Substitutions in a nanobody against an AraC/XylS-type helix-turn-helix protein

The starting design was a nanobody (VHH) set against an HTH araC/xylS-type domain-containing protein from Eubacteriales. All structures and binding outcomes here were predicted, and none was measured.

Target: MPREKEAYRDNLEALKSFLHGKYKDNRHLMTIKDVCEYLGRSFDYVQKHYNIDKKGISIETFARNLS

Starting nanobody: QVQLVESVGGLVQPGDSLRLSCAASGPTFDNYNFAWFRQVPGKEREFVSHIGRYGVTFYADSVEGRFTISRDSAKRTVYLQMNTLAPEDTAAYYCAAADARGGISDDPSDFDSWGQGTLVTVSS

Modelled complex:
């Protein structure tokens, strides 16, 4: 499953870059607002299509959802 | 204010492919989310596809698997590749842009800038 590993790795690196650009740290947790910004989608869409805790979602979990 | 200009559409046969492009000029291209909408006379504009500033894509159910949206920052252009066209795809196609700081929905009111529209006709 080399392509599946590559997609996950690419998504994870993109998410790391996104959070680092926004927060200037190495956090691994996205808020729902962060997910909306990354996807370019509304809060209602994100709530409907993703299972995100009130505290957020880890980039590892979200990268798997994207892969 | 970003200006959007769609490529010339066309008349095609069922099963054909057609690629639309949308040239964006003005403010920084990378700060926008882009979308394609289409409109049949007498109906409201219908969402076709979105592409966010980070490259994530979304499609209406009616076009998923047949249409592909993409963006090219170097050329400041958004594309819609339309494959396996059917008469139901006949419409005026519009490119739209919204500031990426806001999330977008399938609602045209979320978009600040629009192209003039280009007609795609798939013969029946």
């Amino acid at each position: 499953m080399p392509r599946e590993k590559e997609a996950y790795r690419d998504n994870l690196e993109a998410l790391k870059s996104f959070l680092h650009g926004k927060y200037k740290d190495n956090r691994h947790l996205m808020t729902i607002k962060d997910v909306c910004e990354y996807l370019g989608r509304s809060f209602d869409y994100v709530q409907k299509h993703y299972n995100i805790d009130k505290k957020g979602i880890s980039i590892e979990t979200f990268a798997r959802n994207l892969s | 204010q970003v200006q959007l200009v769609e490529s010339v559409g066309g008349l095609v046969q069922p099963g054909d492919s057609l690629r639309l492009s949308c040239a964006a000029s003005g403010p920084t291209f990378d700060n926008y989310n882009f979308a394609w909408f289409r409109q049949v006379p007498g109906k409201e504009r219908e969402f076709v596809s979105h592409i966010g500033r980070y490259g994530v894509t979304f499609y209406a159910d009616s076009v998923e698997g047949r249409f592909t949206i993409s963006r090219d920052s170097a050329k400041r252009t958004v594309y819609l590749q339309m494959n396996t066209l059917a008469p139901e795809d006949t419409a005026a196609y519009y490119c739209a842009a919204a500031d990426a700081r806001g999330g977008i929905s399938d609602d045209p009111s979320d978009f600040d800038s629009w192209g003039q529209g280009t007609l795609v006709t798939v013969s029946s």

Residues were numbered sequentially along each chain, without an antibody scheme. The nanobody sat over the target's Gly40–Arg41–Ser42 loop and the neighboring helices. In CDR2, Tyr54 lay against target Phe18, Glu37 and Tyr38, Val56 against target Tyr38 and Leu39, Phe58 against target Leu39, Arg41 and Tyr45, and His50 against target Arg41. In CDR3, the backbone of Ile104 hydrogen-bonded to the target loop, and Asp106 formed a salt bridge with target Arg41.

Every substitution was in the nanobody. Each mutant was built on and compared with the best design so far, called the reference, which was initially the starting design.

1. Gly52→Leu in CDR2 and Gly103→Asp in CDR3 were made together. Gly52 had grazed target Leu39, and Gly103 had lightly met target Gly40, Arg41 and Ser42. The predicted effect was strongly negative. No reliable pose emerged, so crowding was only a plausible cause, and neither substitution could be blamed individually.

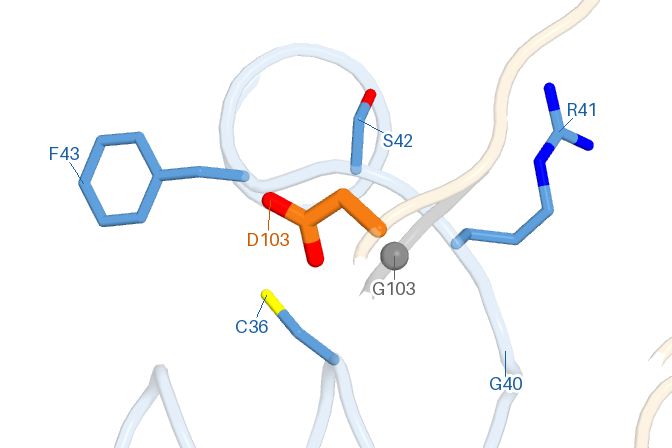
Gly103→Asp laid onto the reference pose near target Gly40, Arg41 and Ser42, with the old residue gray, the new one orange and the target's residues blue. Dashes in these pictures mark polar contacts in a single prediction; a bond that most other predictions lack is treated as absent in the text.

2. Ile104→Thr changed the CDR3 residue whose backbone bonded to target Arg41 and to the backbones of target Gly40 and Ser42. The mutant was predicted to bind much more tightly and became the reference. Thr104 kept the backbone pairing with Gly40 and Ser42, and both its hydroxyl and nanobody Asn33 gained hydrogen bonds to the Gly40 backbone. A small polar side chain probably suited this exposed stretch of main chain better than a hydrocarbon did.

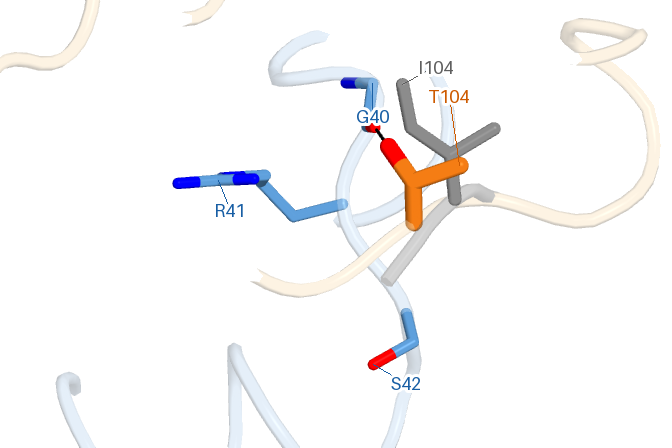
Ile104→Thr beside target Gly40, Arg41 and Ser42.

3. Gly103→Asp was made alone, where glycine had skimmed target Gly40, Arg41 and Ser42. By the model, this mutant was less likely to bind, and it was dropped. Asp103 rested on target Ser42 and nanobody His50 gained a bond to the target Gly40 backbone, but nanobody Thr104 lost its backbone pairing with Gly40. The added side chain may have nudged CDR3 out of register.

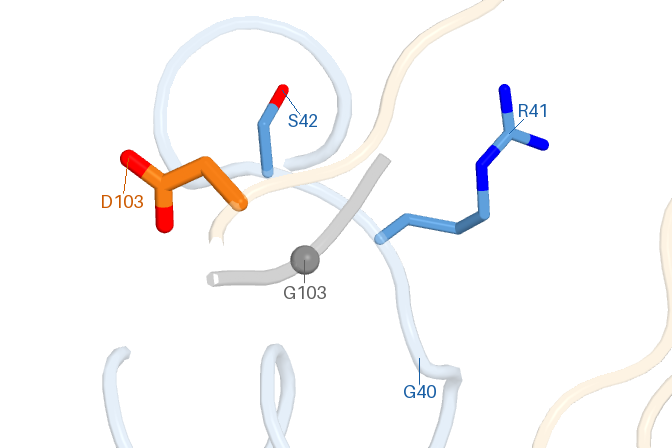
Gly103→Asp with target Gly40, Arg41 and Ser42.

4. Asn33→Asp altered a CDR1 residue that lay against target Gly40 and hydrogen-bonded to its backbone. The predicted effect was about neutral, so the reference stayed. Asp33 lost the bond and only brushed Gly40, while nanobody Arg53 gained a salt bridge with target Glu37. The loss and gain may have offset each other.

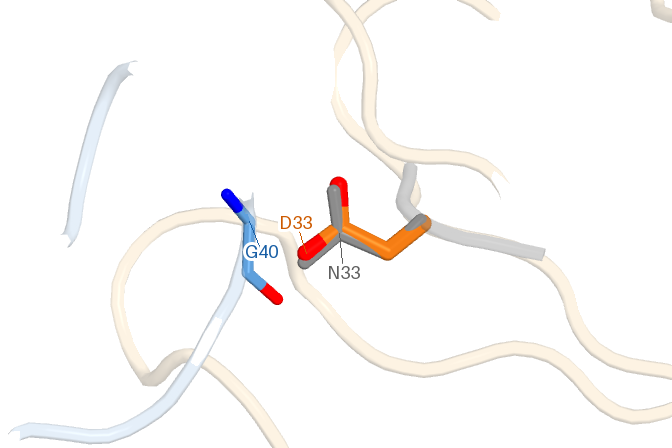
Asn33→Asp next to target Gly40.

5. Gly52→Arg put a long, charged side chain where glycine had faintly contacted target Leu39 and Gly40. Binding was predicted to be far weaker, and the reference was kept. The mutant could not be placed with confidence, possibly because arginine needed more room than lay between CDR2 and the target.

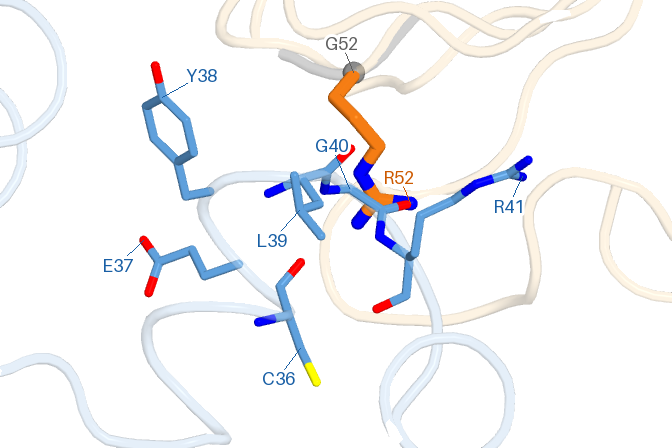
Gly52→Arg laid onto the reference pose, with target residues Cys36 through Arg41.

6. Asn33→Arg replaced the CDR1 amide bonded to the backbone of target Gly40. The model rated this mutant far less likely to bind, and it was set aside. There was no dependable pose to inspect. Since the similarly sized aspartate had been tolerated in place of asparagine, arginine's length or positive charge seemed a likelier cause than loss of the bond.

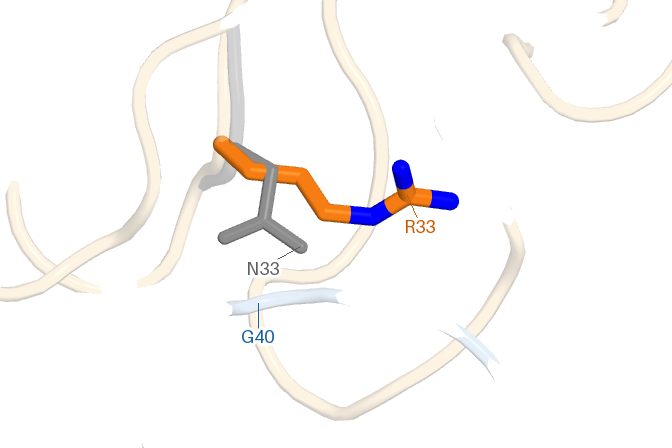
Asn33→Arg overlaid on the reference pose near target Gly40.

7. Gly52→Lys introduced a flexible, positive side chain at the glycine bordering target Leu39 and Gly40. The predicted effect was strongly negative, and Gly52 stayed. As with arginine, no trustworthy complex formed, consistent with a space too small for a long side chain.

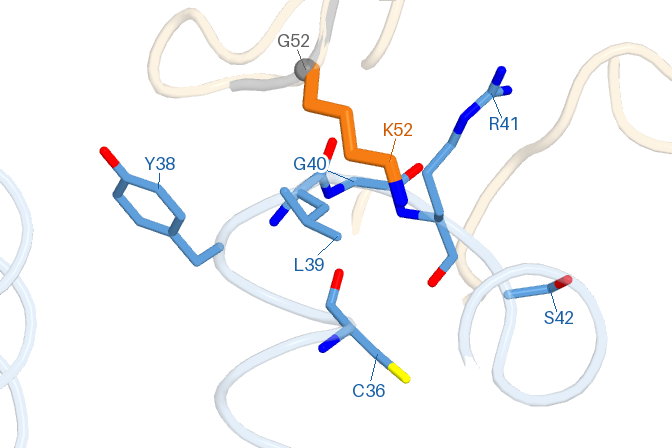
Gly52→Lys on the reference pose, near target Tyr38, Leu39, Gly40 and Arg41.

8. Val56→Thr swapped a methyl for a hydroxyl in the CDR2 residue resting on target Tyr38 and Leu39. The mutant was predicted to bind more weakly and was not kept. Thr56 held on to Leu39 but lost Tyr38, although nanobody His50 gained a bond to the target Gly40 backbone. This largely hydrophobic patch probably favored more nonpolar surface than threonine offered.

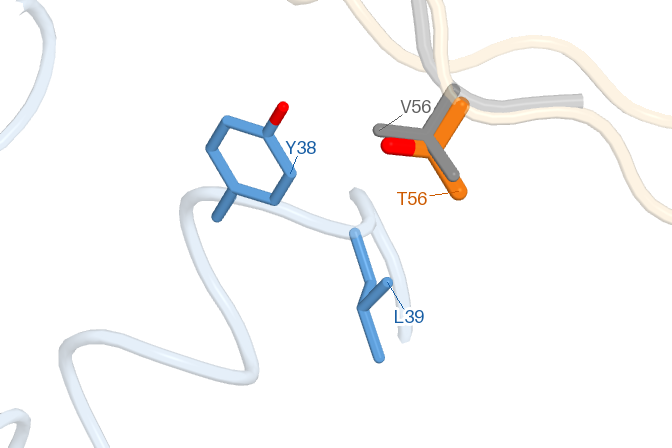
Val56→Thr with target Tyr38 and Leu39.

9. Ser105→Gly removed the side chain of a CDR3 residue whose backbone bonded to target Arg41. The predicted effect was positive, and the mutant, carrying Thr104 and Gly105, became the reference. Gly105 kept the backbone bond. The side chain of nanobody Thr104 switched its hydrogen bond from target Gly40 to Arg41, and nanobody His50 bonded to the Gly40 backbone. Glycine's conformational freedom may have let CDR3 settle around the arginine.

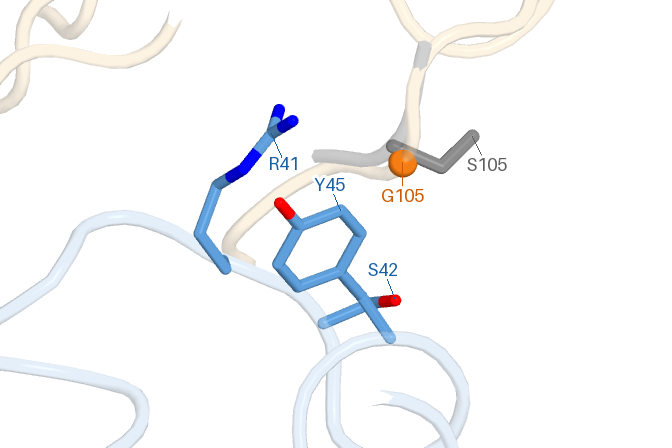
Ser105→Gly beside target Arg41, Ser42 and Tyr45.

10. Gly52→Leu was made alone, at a glycine just within reach of target Leu39. Much weaker binding was predicted, so the reference stood. No reliable pose was found. Leucine was thus harmful without Asp103, and because it was uncharged, bulk seemed to be the problem it shared with arginine and lysine.

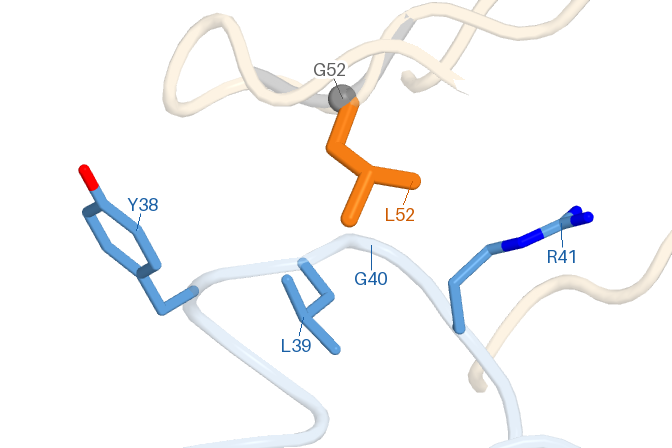
Gly52→Leu laid onto the reference pose, with target Tyr38, Leu39, Gly40 and Arg41.

11. Asp106→Leu replaced the CDR3 partner in the salt bridge with target Arg41. By the model, the mutant was far less likely to bind, and it was discarded. Leu106 still touched Arg41, but the salt bridge was gone, as were the contacts that nanobody His50, Thr104 and Gly105 had made with that arginine. A new salt bridge between nanobody Arg53 and target Glu37 did not compensate. The carboxylate had probably held Arg41 in position for its other partners.

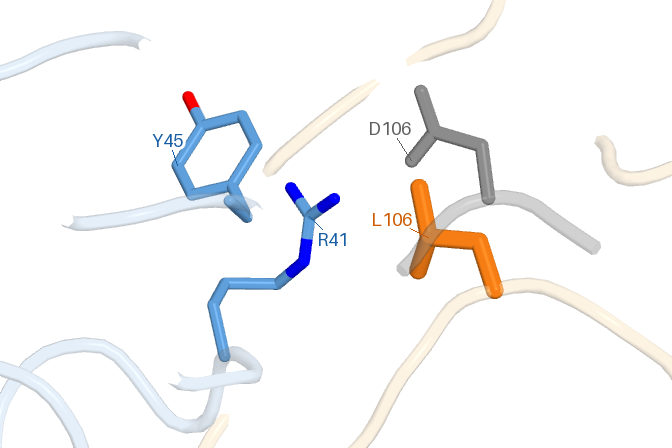
Asp106→Leu with target Arg41 and Tyr45.

12. Asn33→Thr and Gly52→Arg were combined. Asn33 had bonded to the target Gly40 backbone, and Gly52 had grazed target Leu39. The predicted effect was strongly negative, and neither was retained. The model gave no credible pose. Arg52 had been damaging alone and could have accounted for this, leaving the effect of Thr33 unknown.

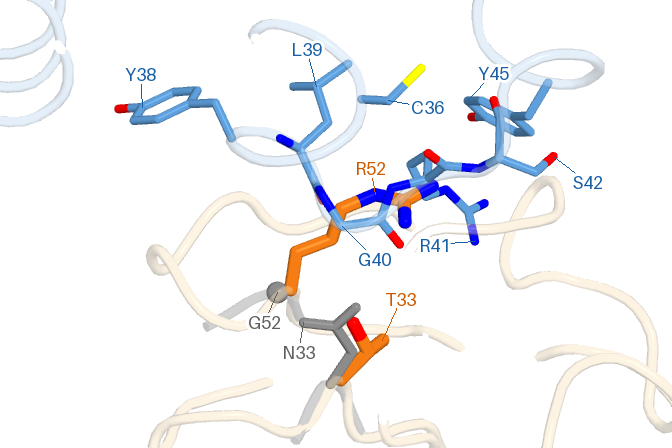
Asn33→Thr and Gly52→Arg overlaid on the reference pose, near target Tyr38 through Ser42 and Tyr45.

13. Gly105→Asp added an acidic side chain where the CDR3 backbone bonded to target Arg41. This mutant was predicted to bind more weakly, and Gly105 stayed. Asp105 leaned on target Tyr45 and lost the bond to Arg41. Nanobody Thr104 turned its hydroxyl back to target Gly40 and reached Arg41 through its backbone instead, while nanobody Asn33 settled against Gly40. Both serine and aspartate fared worse than glycine, suggesting that this turn worked best without a side chain.

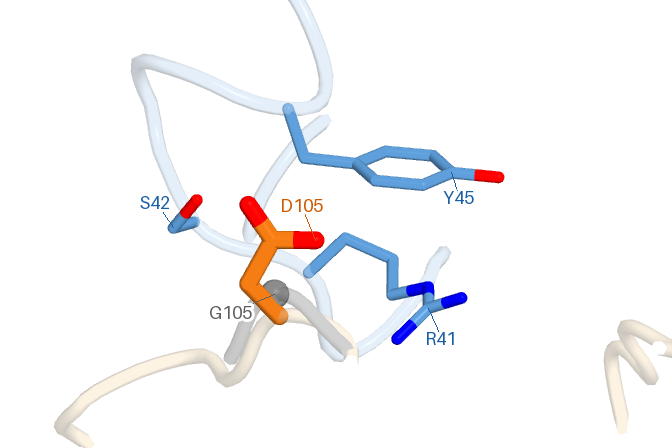
Gly105→Asp near target Arg41, Ser42 and Tyr45.

14. Gly103→Ile placed a branched hydrocarbon at the glycine skirting target Gly40, Arg41 and Ser42. The model made binding far less likely, and the reference was unchanged. Ile103 lay against Ser42. Nanobody Thr104 lost its backbone pairing with Gly40, and its hydroxyl moved from Arg41 to Gly40, while nanobody Tyr54 lost its packing against target Glu37. Aspartate had broken the same backbone pairing, so side chains here probably wedged the two loops apart.

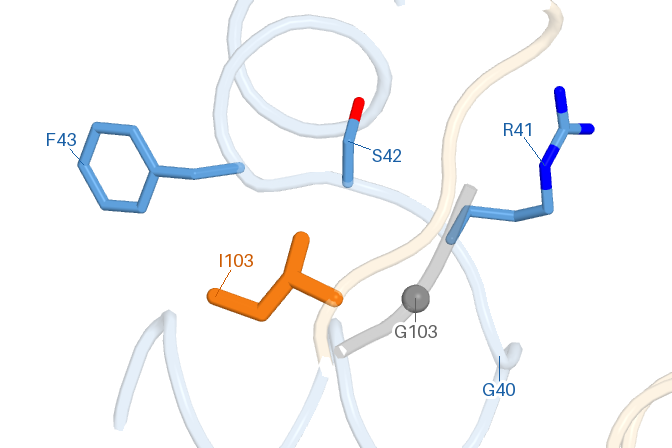
Gly103→Ile with target Gly40, Arg41, Ser42 and Phe43.

15. Tyr54→Ser shortened the CDR2 residue that covered target Phe18, Glu37 and Tyr38 and hydrogen-bonded to Glu37. Predicted binding was much weaker, and tyrosine was retained. The complex could not be modelled reliably. Serine presumably could neither replace the ring's surface nor carry a hydroxyl as far.

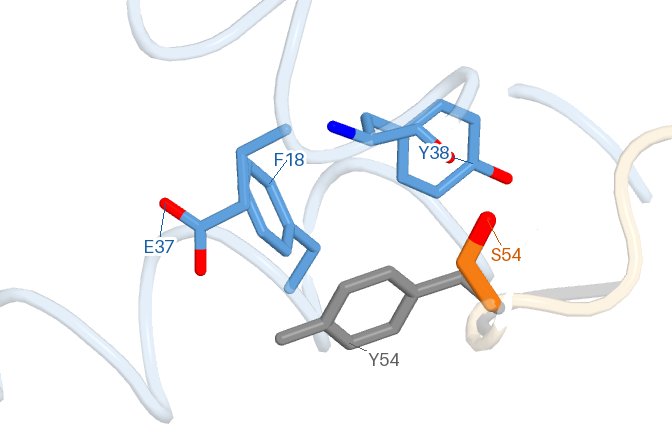
Tyr54→Ser laid onto the reference pose by target Phe18, Glu37 and Tyr38.

16. Phe58→Tyr added a hydroxyl to the CDR2 ring seated among target Leu39, Arg41 and Tyr45. The predicted effect was strongly negative, and the mutant was dropped. With the pose uncertain, no contacts explained the result. The hydroxyl may have lacked room or been buried without a partner.

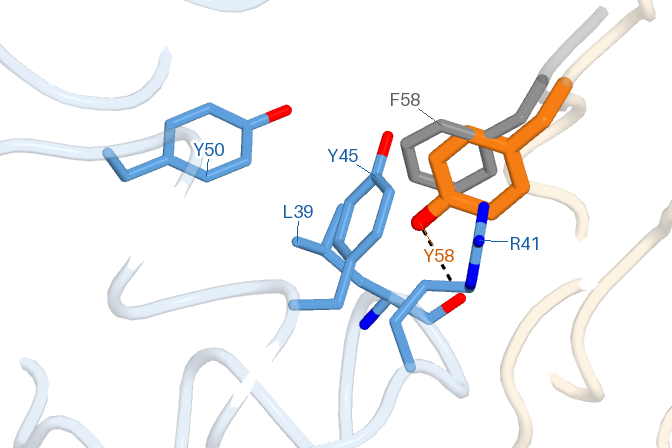
Phe58→Tyr with target Leu39, Arg41, Tyr45 and Tyr50.

17. Tyr54→Arg put a positive charge in place of the ring contacting target Phe18, Glu37 and Tyr38. The mutant was far less likely to bind, by the model, and was not carried forward. No convincing pose appeared. Although arginine could in principle pair with Glu37, this result and the serine one suggested that the site depended on aromatic packing.

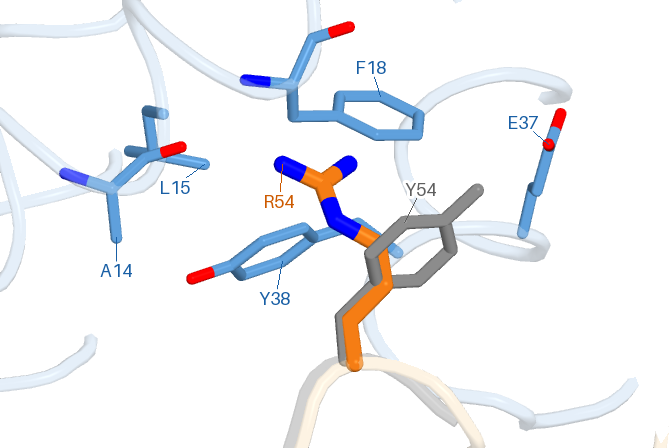
Tyr54→Arg on the reference pose, with target Ala14, Leu15, Phe18, Glu37 and Tyr38.

18. Gly52→Ser and Val56→Tyr were made together in CDR2. Gly52 had brushed target Leu39, and Val56 had rested on target Tyr38 and Leu39. The mutant was predicted to bind more tightly and became the reference. Ser52 fitted against Leu39 and hydrogen-bonded to the Tyr38 backbone, while Tyr56 kept valine's contacts and extended to target Leu66. Serine was apparently small enough for the gap, and the ring probably covered more hydrophobic surface. Neither substitution was tried alone, so the gain belonged to the pair.

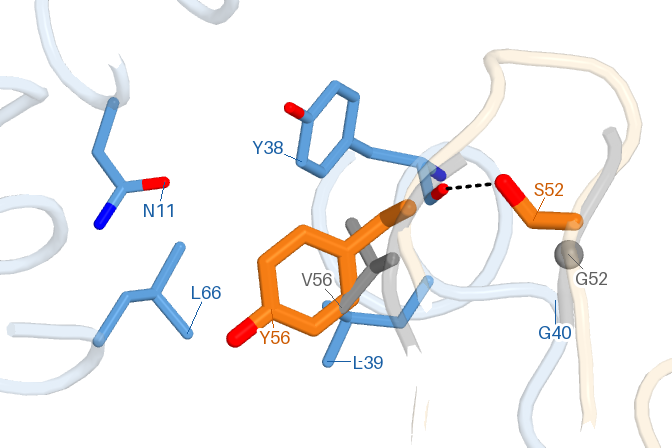
Gly52→Ser and Val56→Tyr with target Asn11, Tyr38, Leu39, Gly40 and Leu66.

This last reference was the best design overall. It carried Gly52→Ser, Val56→Tyr, Ile104→Thr and Ser105→Gly, had a confidently modelled interface, and was predicted to bind much more tightly than the starting design.

Final nanobody: QVQLVESVGGLVQPGDSLRLSCAASGPTFDNYNFAWFRQVPGKEREFVSHISRYGYTFYADSVEGRFTISRDSAKRTVYLQMNTLAPEDTAAYYCAAADARGGTGDDPSDFDSWGQGTLVTVSS

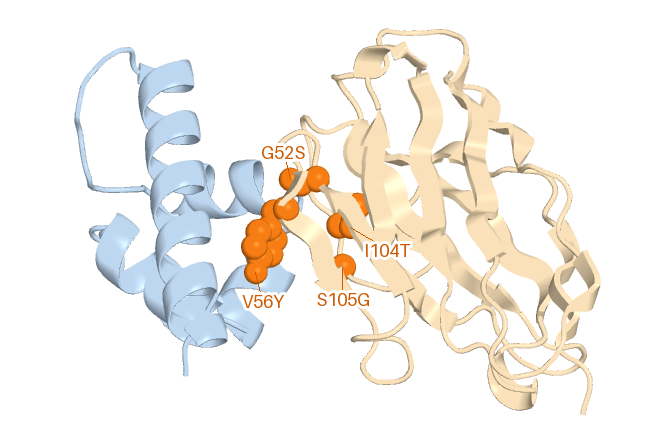
The whole final complex, with the target pale blue, the nanobody pale orange and the side chains that differ from the start as orange spheres.

At the target's Gly40–Arg41–Ser42 loop, the predictions favored a close, polar fit. The nanobody supplied it through threonine at 104, with its backbone paired to the target's, glycines on either side at 103 and 105, and aspartate at 106 for the salt bridge to target Arg41. Nanobody His50 also contacted this loop but was never varied. On the neighboring helices, the predictions favored aromatic CDR2 residues: tyrosine at 54, phenylalanine at 58, and tyrosine at 56 together with a small, hydrogen-bonding serine at 52.

The nanobody changes to avoid, by the same predictions, were long or bulky side chains at 52, arginine at 33, aspartate or isoleucine at 103, aspartate at 105, loss of the ring at 54 or the charge at 106, threonine at 56, and even the single added hydroxyl of tyrosine at 58.